# Shaping a nanobody interface against a DUF433 protein

A tyrosine, with its broad ring and polar tip, stands out in a loop just past a helix of the target, a DUF433 domain-containing protein from unclassified Cyanobacteriota. The site it belongs to mixes hydrophobic side chains with polar and charged ones.

The target sequence, possibly one domain of the protein, is: MQPFTRITCDSEFMAGKPCIRHLPITVETIISMMASHYSTAEIRQTYPELEEADFKEVIAYAKWRIQETNPIDIGNKKVEKICESAT

The binder is a nanobody (VHH) that starts as: QVQLVESGGGLVQAGGSLRLSCAASESISSLDMMGWFRQAPGPEREFVATIDMSSGSTYYRNSVKGRFTISRDNAKNTVYLQMNNMKPEDTAVYYCAAIRKDPKFPFLLPIYWGQGTQVTVSS

A model of the two together, with the target as the first chain:
Amino acid sequence: MQPFTRITCDSEFMAGKPCIRHLPITVETIISMMASHYSTAEIRQTYPELEEADFKEVIAYAKWRIQETNPIDIGNKKVEKICESAT
Amino acid sequence: QVQLVESGGGLVQAGGSLRLSCAASESISSLDMMGWFRQAPGPEREFVATIDMSSGSTYYRNSVKGRFTISRDNAKNTVYLQMNNMKPEDTAVYYCAAIRKDPKFPFLLPIYWGQGTQVTVSS
């Protein structure tokens, strides 16, 4: 099962970058705003389309990507990457 | 801010054609991307077609490839969606969207939306 239902990776959209629900809002942008100390309320001023559940999935996705470079095998089941870039 | 006004929506019979227009309040050559999204009865807008304003590259969701064409006219500050061989599943409110890099925070790509135009395809 795919663990992320709100993150879209489509080679025909935004150069295949992970996006929020096929909106032209990349996960990278949201992470960059959080890293610059923007609150979710402040981010929603720029992107009013975003929902609370989107931020939860962005955080979970970023955490999962970090663990991928040093994977932790939980319950003998591996989570397949949602967005495998061909570029 | 960028203002977008859609036109050309309406009722069409299956197999028919419509052309949507999206007029922008500023030069479209200064934008990073423009595109069309649609929202049928259901929770989410779905991507239909985009055009990269710097390269001119166009992108389409698979279900509309070969039937829909996005194009632009820089002189009129307008982007078009030509919709041919329309199907009932194309019924939706169609929204024009534009992205312009935020001059204060260049990593930001705010989205500007039009108000939408209803397209209905009857069987």

All structures and binding changes here are predicted and scored by computer, with nothing measured in the lab. Residues are numbered sequentially along each chain, not by an antibody scheme. Each variant is made from the running best and compared with it.

## 1. L108I

The CDR3 replacement L108I is predicted to stabilize the complex. The starting nanobody cannot be placed reliably on the target, whereas the variant docks with Ile108 against target Met33 and Tyr38. Isoleucine matches leucine in size but branches closer to the backbone, so the gain probably comes from shape or loop conformation. Ile108 is carried forward.

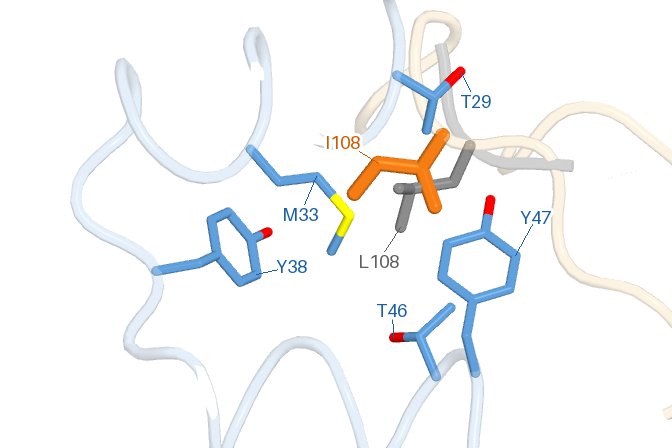
L108I is shown with the old side chain in gray, the new one in orange, and target Thr29, Met33, Tyr38, Thr46 and Tyr47 in blue. The close-ups each come from a single predicted structure, whose polar contacts are dashed; the text goes by what most predictions agree on, which may be fewer bonds.

## 2. F107L

With F107L, next door in CDR3, computed binding goes down. Phe107 lies against Ser32 and Met33 of a target helix, and its backbone hydrogen-bonds to target Thr29. With leucine the docking becomes uncertain, perhaps because a branched chain cannot cover the helix as a flat ring does. Phe107 stays.

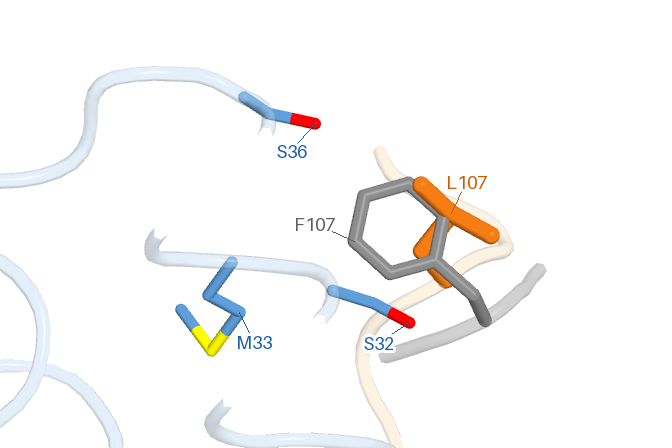
F107L is shown beside target Ser32, Met33 and Ser36.

## 3. I111V

I111V, also in CDR3, is inferior by the score. Ile111 nestles among target Pro24, Ile25 and Tyr47, while the valine variant has no dependable placement. Valine is only one carbon smaller, which suggests that this hydrophobic patch needs to be fully filled. Ile111 is retained.

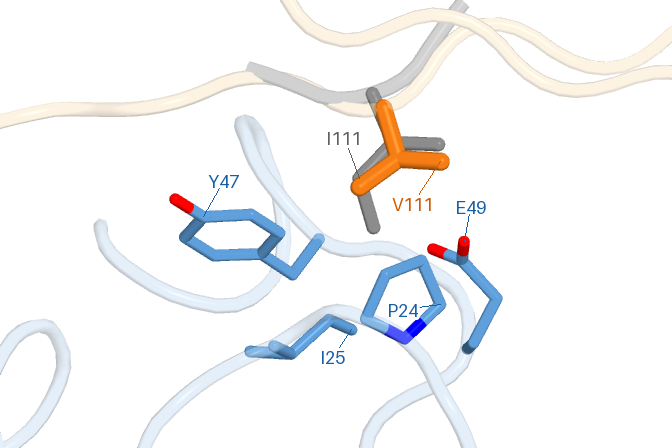
I111V appears with target Pro24, Ile25, Tyr47 and Glu49.

## 4. P103R

Computed binding goes up with P103R in CDR3. Neither proline nor arginine makes a lasting contact with the target here, and binder Lys65 loses its contact with target Glu12. The contacts do not explain the gain, although removing proline may let the loop settle differently. Arg103 joins the running best.

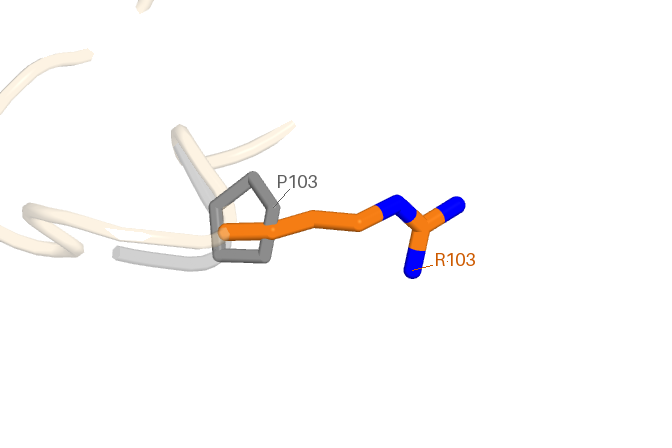
P103R is shown with no target residue near enough to draw.

## 5. M33F

M33F, in the binder's CDR1, is predicted to destabilize the complex severely. The methionine only grazes target Met14 and Pro24, yet phenylalanine leaves the binding mode unresolved. A rigid ring may not fit where a flexible chain can bend aside. The binder keeps Met33.

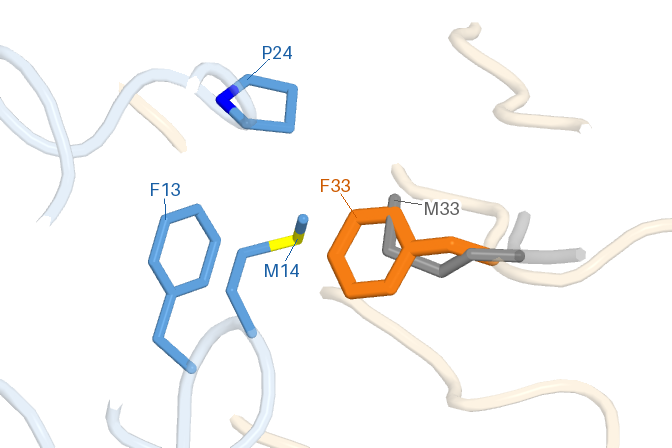
Binder M33F is drawn with target Phe13, Met14 and Pro24.

## 6. P110R

The CDR3 variant P110R is superior by the score. Pro110 brushes target Tyr47, and Arg110 brushes target Thr46 instead. Elsewhere, binder Met33, Glu44 and Lys65 gain contacts with target Met14, Arg21 and Glu12, respectively, while binder Ile108 loses target Tyr38. The benefit may therefore come from a resettling of the wider interface. Arg110 is kept.

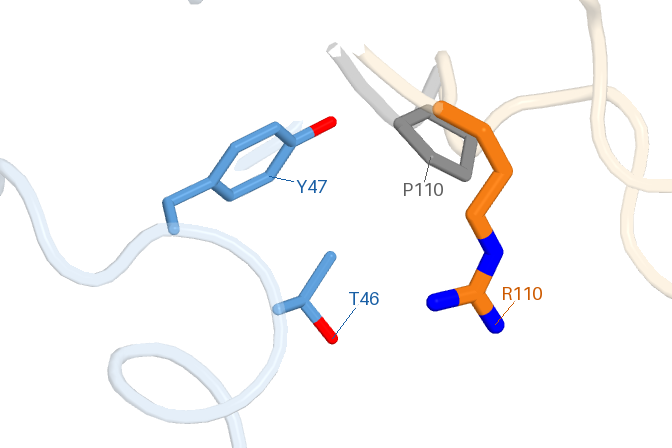
P110R is shown next to target Thr46 and Tyr47.

## 7. I111Y

I111Y in CDR3 sends computed binding sharply down. The fit of isoleucine against target Pro24, Ile25 and Tyr47 gives way to an uncertain docking. Since both the smaller valine and the larger, more polar tyrosine fare worse, this patch appears to select closely for size and shape. Ile111 remains.

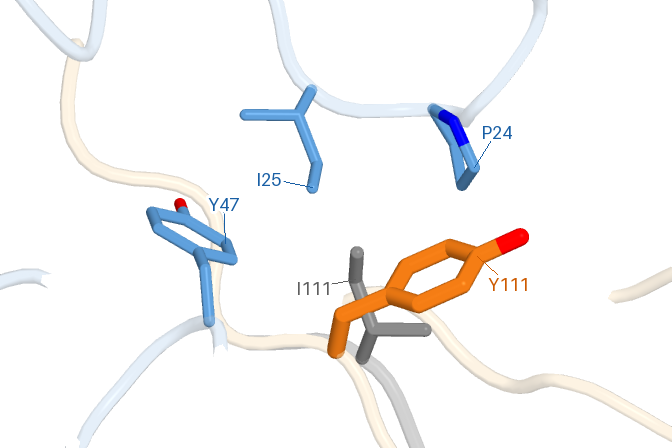
I111Y is drawn among target Pro24, Ile25 and Tyr47.

## 8. I108K

The CDR3 replacement I108K is far inferior by the score. Lysine preserves the contact with target Met33 and also reaches target Thr46, while binder Thr50 gains target Phe13. Added contact is thus no guarantee of improvement. Lysine lacks isoleucine's branch and brings a charge beside a nonpolar side chain, either of which could be costly. Ile108 stays.

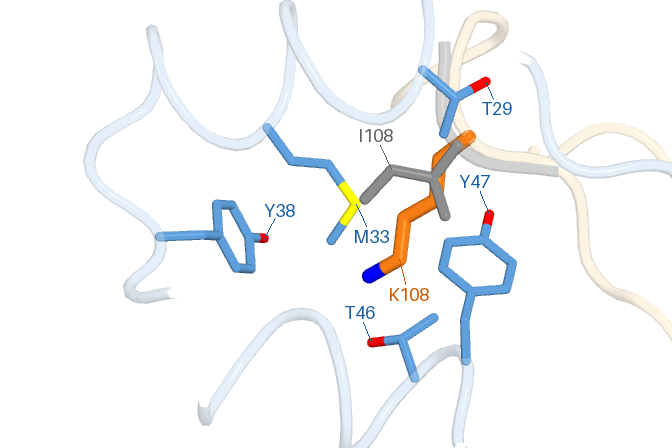
I108K appears with target Thr29, Met33, Tyr38, Thr46 and Tyr47.

## 9. I99L/L109R

Together, the CDR3 replacements I99L/L109R are predicted to stabilize the complex. Ile99 rests on target Pro24, whereas Leu99 spans both Pro24 and Met14, plausibly extending the hydrophobic seam. Binder residue 109 hydrogen-bonds to target Tyr47 through its backbone before and after. This variant alone cannot divide the credit, and both replacements are carried forward.

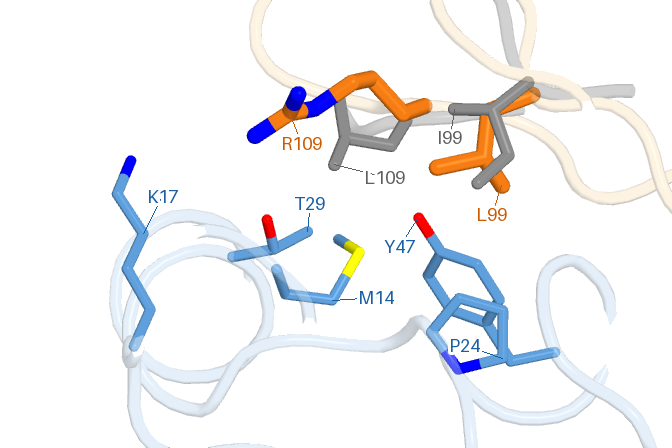
I99L/L109R is shown with target Met14, Lys17, Pro24, Thr29 and Tyr47.

## 10. R109L

The reversal R109L leaves computed binding about the same. The hydrogen bond to target Tyr47 persists, as a backbone interaction can when the side chain changes. Because this variant retains Leu99, it points to I99L as the likely source of the preceding gain. The running best keeps Arg109.

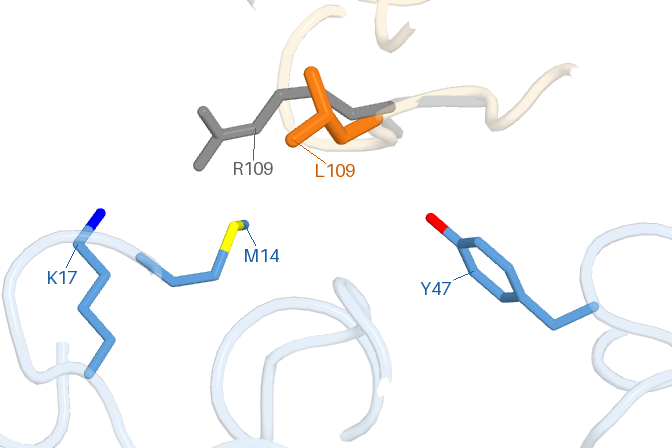
R109L is drawn beside target Met14, Lys17 and Tyr47.

## 11. L99F

L99F in CDR3 is predicted to destabilize the complex greatly. Phenylalanine holds on to target Pro24 but loses Met14. The framework contacts shift too: binder Phe37 moves from target Phe13 to Leu23, binder Phe47 from target Glu12 to His22, and binder Trp113 from target Pro24 to Leu23. The bulky ring seems to push the nanobody out of register, and Leu99 is retained.

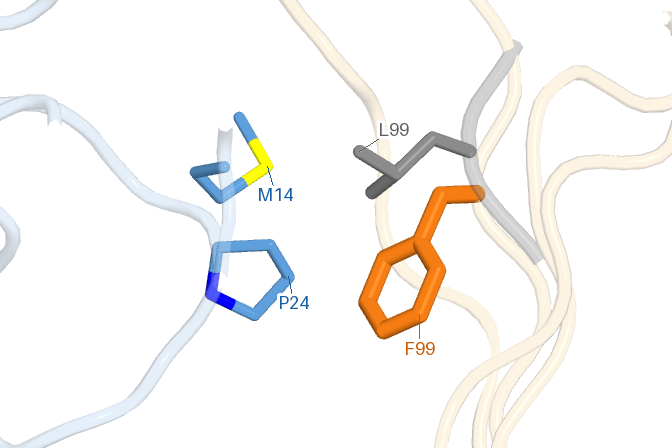
L99F is shown with target Met14 and Pro24.

## 12. F107Q

F107Q in CDR3 proves inferior by the score. Where phenylalanine sits firmly against target Ser32 and Met33, glutamine merely skims target Thr29 and Ser32. A polar amide is probably a poor substitute for a ring lying against methionine. Phe107 remains.

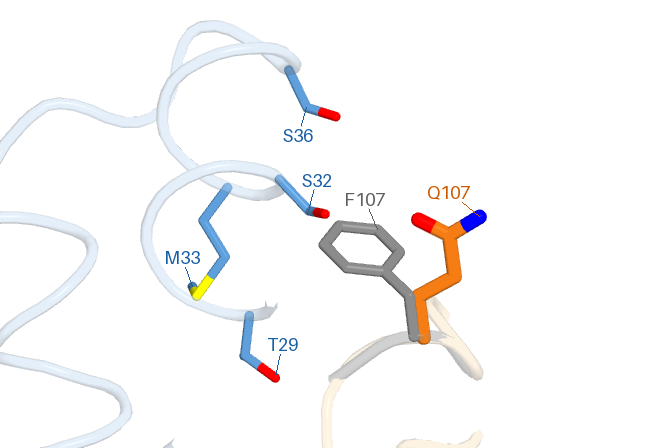
F107Q appears beside target Thr29, Ser32, Met33 and Ser36.

## 13. Y59R

The CDR2 replacement Y59R makes little difference to the score. Tyrosine has only glancing contact with target Glu12, while arginine lies against it and forms a salt bridge. The cost of drawing both charges away from water may offset their attraction. Tyr59 stays.

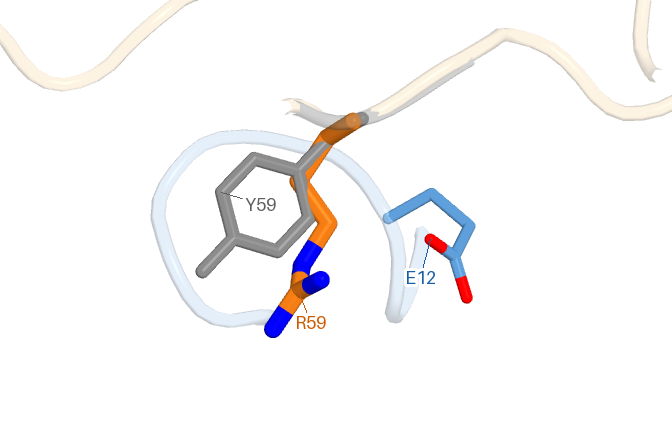
Y59R is shown with target Glu12.

## 14. F105L

Computed binding is essentially unchanged by F105L in CDR3. Leucine makes fuller contact with target Tyr38 than the light touch of phenylalanine, to no evident advantage. An aromatic ring seems dispensable here, but the running best keeps Phe105.

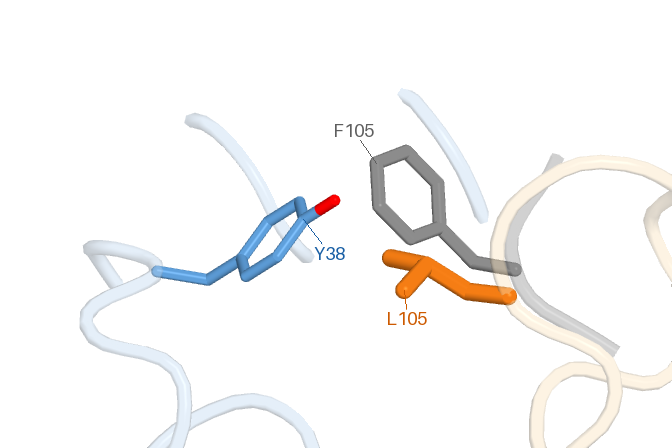
F105L is drawn next to target Tyr38.

## 15. I108L/R110I

With the CDR3 pair I108L/R110I, computed binding goes down steeply. Binder residue 108 still meets target Met33, and residue 110 keeps a faint contact with target Thr46 while losing its faint contact with Tyr47. These small changes do not explain the drop. The first variant makes Leu108 a suspect, but the loss of Arg110 may also matter. Neither replacement is kept.

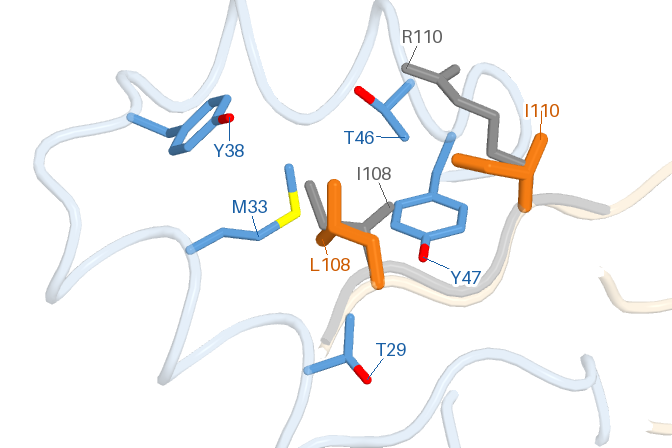
I108L/R110I is shown with target Thr29, Met33, Tyr38, Thr46 and Tyr47.

## 16. F105M

F105M in CDR3 is superior by the score. Phenylalanine grazes target Tyr38, and methionine lightly reaches both Tyr38 and Ser36. A flexible chain may suit this edge of the site, but contact alone explains little, since leucine's closer fit brings no gain. Met105 enters the running best.

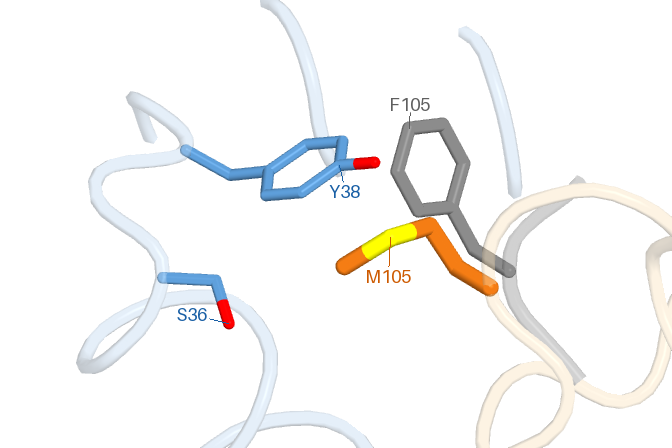
F105M appears with target Ser36 and Tyr38.

## 17. F107L

Made in the current running best, F107L is predicted to destabilize the complex strongly. Phe107 again rests on target Ser32 and Met33, and the leucine variant again cannot be docked with confidence. The intervening gains apparently do not relieve the need for the ring, so Phe107 stays.

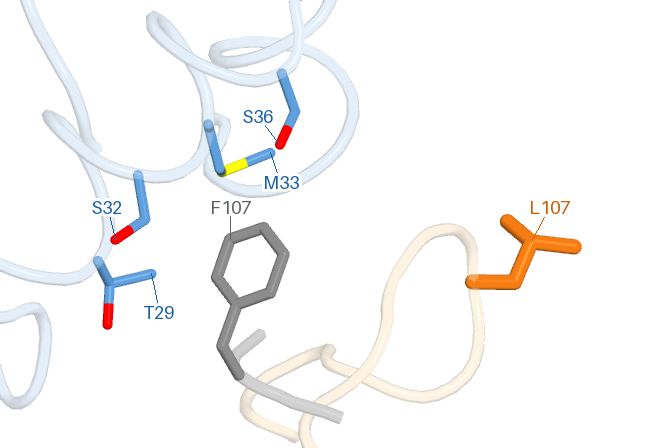
The F107L variant is laid onto the earlier design's pose, with target Thr29, Ser32, Met33 and Ser36.

## 18. F107A

By the score, F107A is far inferior to the running best. Alanine gives up target Ser32 and Met33 and finds no consistent partner. Binder Met105 settles against target Tyr38 and binder Trp113 gains target Leu23, but these contacts do not compensate. Taken with leucine and glutamine, alanine suggests that the helix calls for a broad aromatic face. Phe107 is retained.

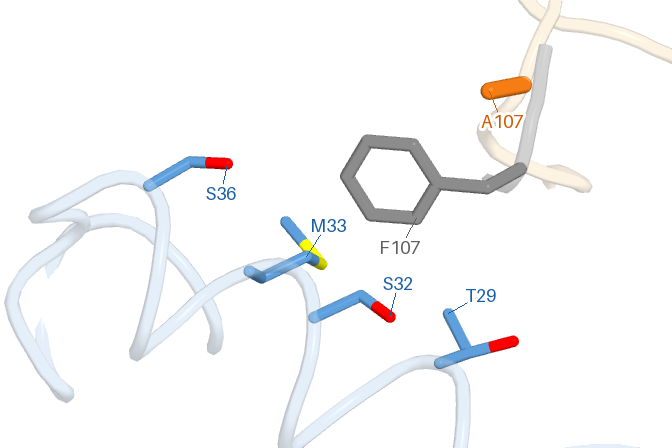
F107A is shown beside target Thr29, Ser32, Met33 and Ser36.

## 19. Y59R

Y59R in CDR2, now alongside Met105, leaves computed binding roughly level. Tyrosine here leans against target Glu12, and arginine exchanges that packing for a salt bridge. The two ways of meeting the glutamate appear about equivalent, and Tyr59 remains.

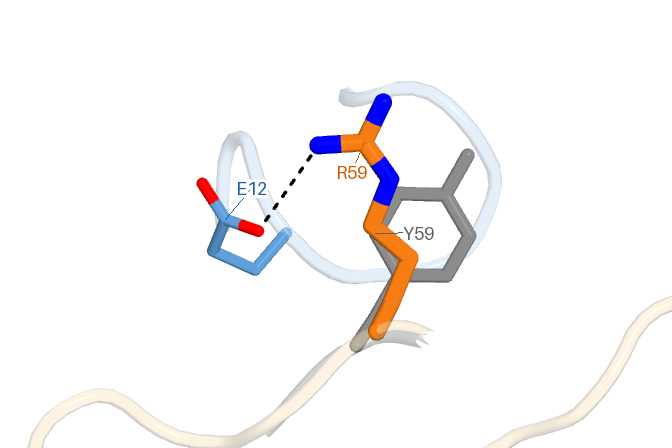
Y59R is drawn next to target Glu12.

## The resulting design and its lessons

The overall best carries I99L/P103R/F105M/L108I/L109R/P110R. It is far superior to the start by the score, and its interface is predicted with confidence.

Its sequence is: QVQLVESGGGLVQAGGSLRLSCAASESISSLDMMGWFRQAPGPEREFVATIDMSSGSTYYRNSVKGRFTISRDNAKNTVYLQMNNMKPEDTAVYYCAALRKDRKMPFIRRIYWGQGTQVTVSS

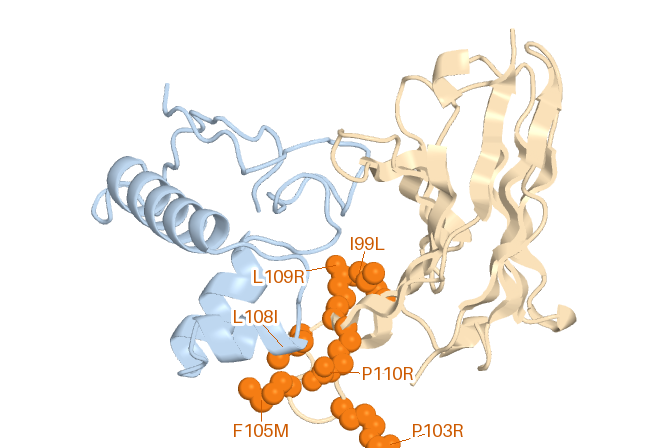
The whole final complex shows the target in pale blue, the binder in pale orange, and side chains that differ from the start as orange spheres.

The predictions favor a binder whose CDR3 presents closely fitted hydrophobic side chains. Leucine at 99 spans target Met14 and Pro24, phenylalanine at 107 covers target Ser32 and Met33, isoleucine at 108 meets that same methionine, and isoleucine at 111 fits target Pro24, Ile25 and Tyr47. Binder position 109 bonds to target Tyr47 through its backbone and accepts leucine or arginine.

Unchanged residues complete the modelled interface, though most are untested by replacement. Binder Phe37, Phe47 and Thr50 gather around target Phe13, binder Met33 meets target Met14, and binder Trp113 lies on target Pro24 and hydrogen-bonds to target Glu49. Salt bridges join binder Glu44 to target Arg21 and binder Lys65 to target Glu12. Where contact is light or absent, the predictions favor methionine at binder position 105 and arginine over proline at 103 and 110, while an added salt bridge from 59 offers no clear gain.

In the binder, the predictions argue against aromatic rings at 33, 99 and 111, a smaller side chain at 111, lysine or leucine at 108, and loss of the ring at 107. At these positions they favor a matching shape over extra bulk or extra contacts.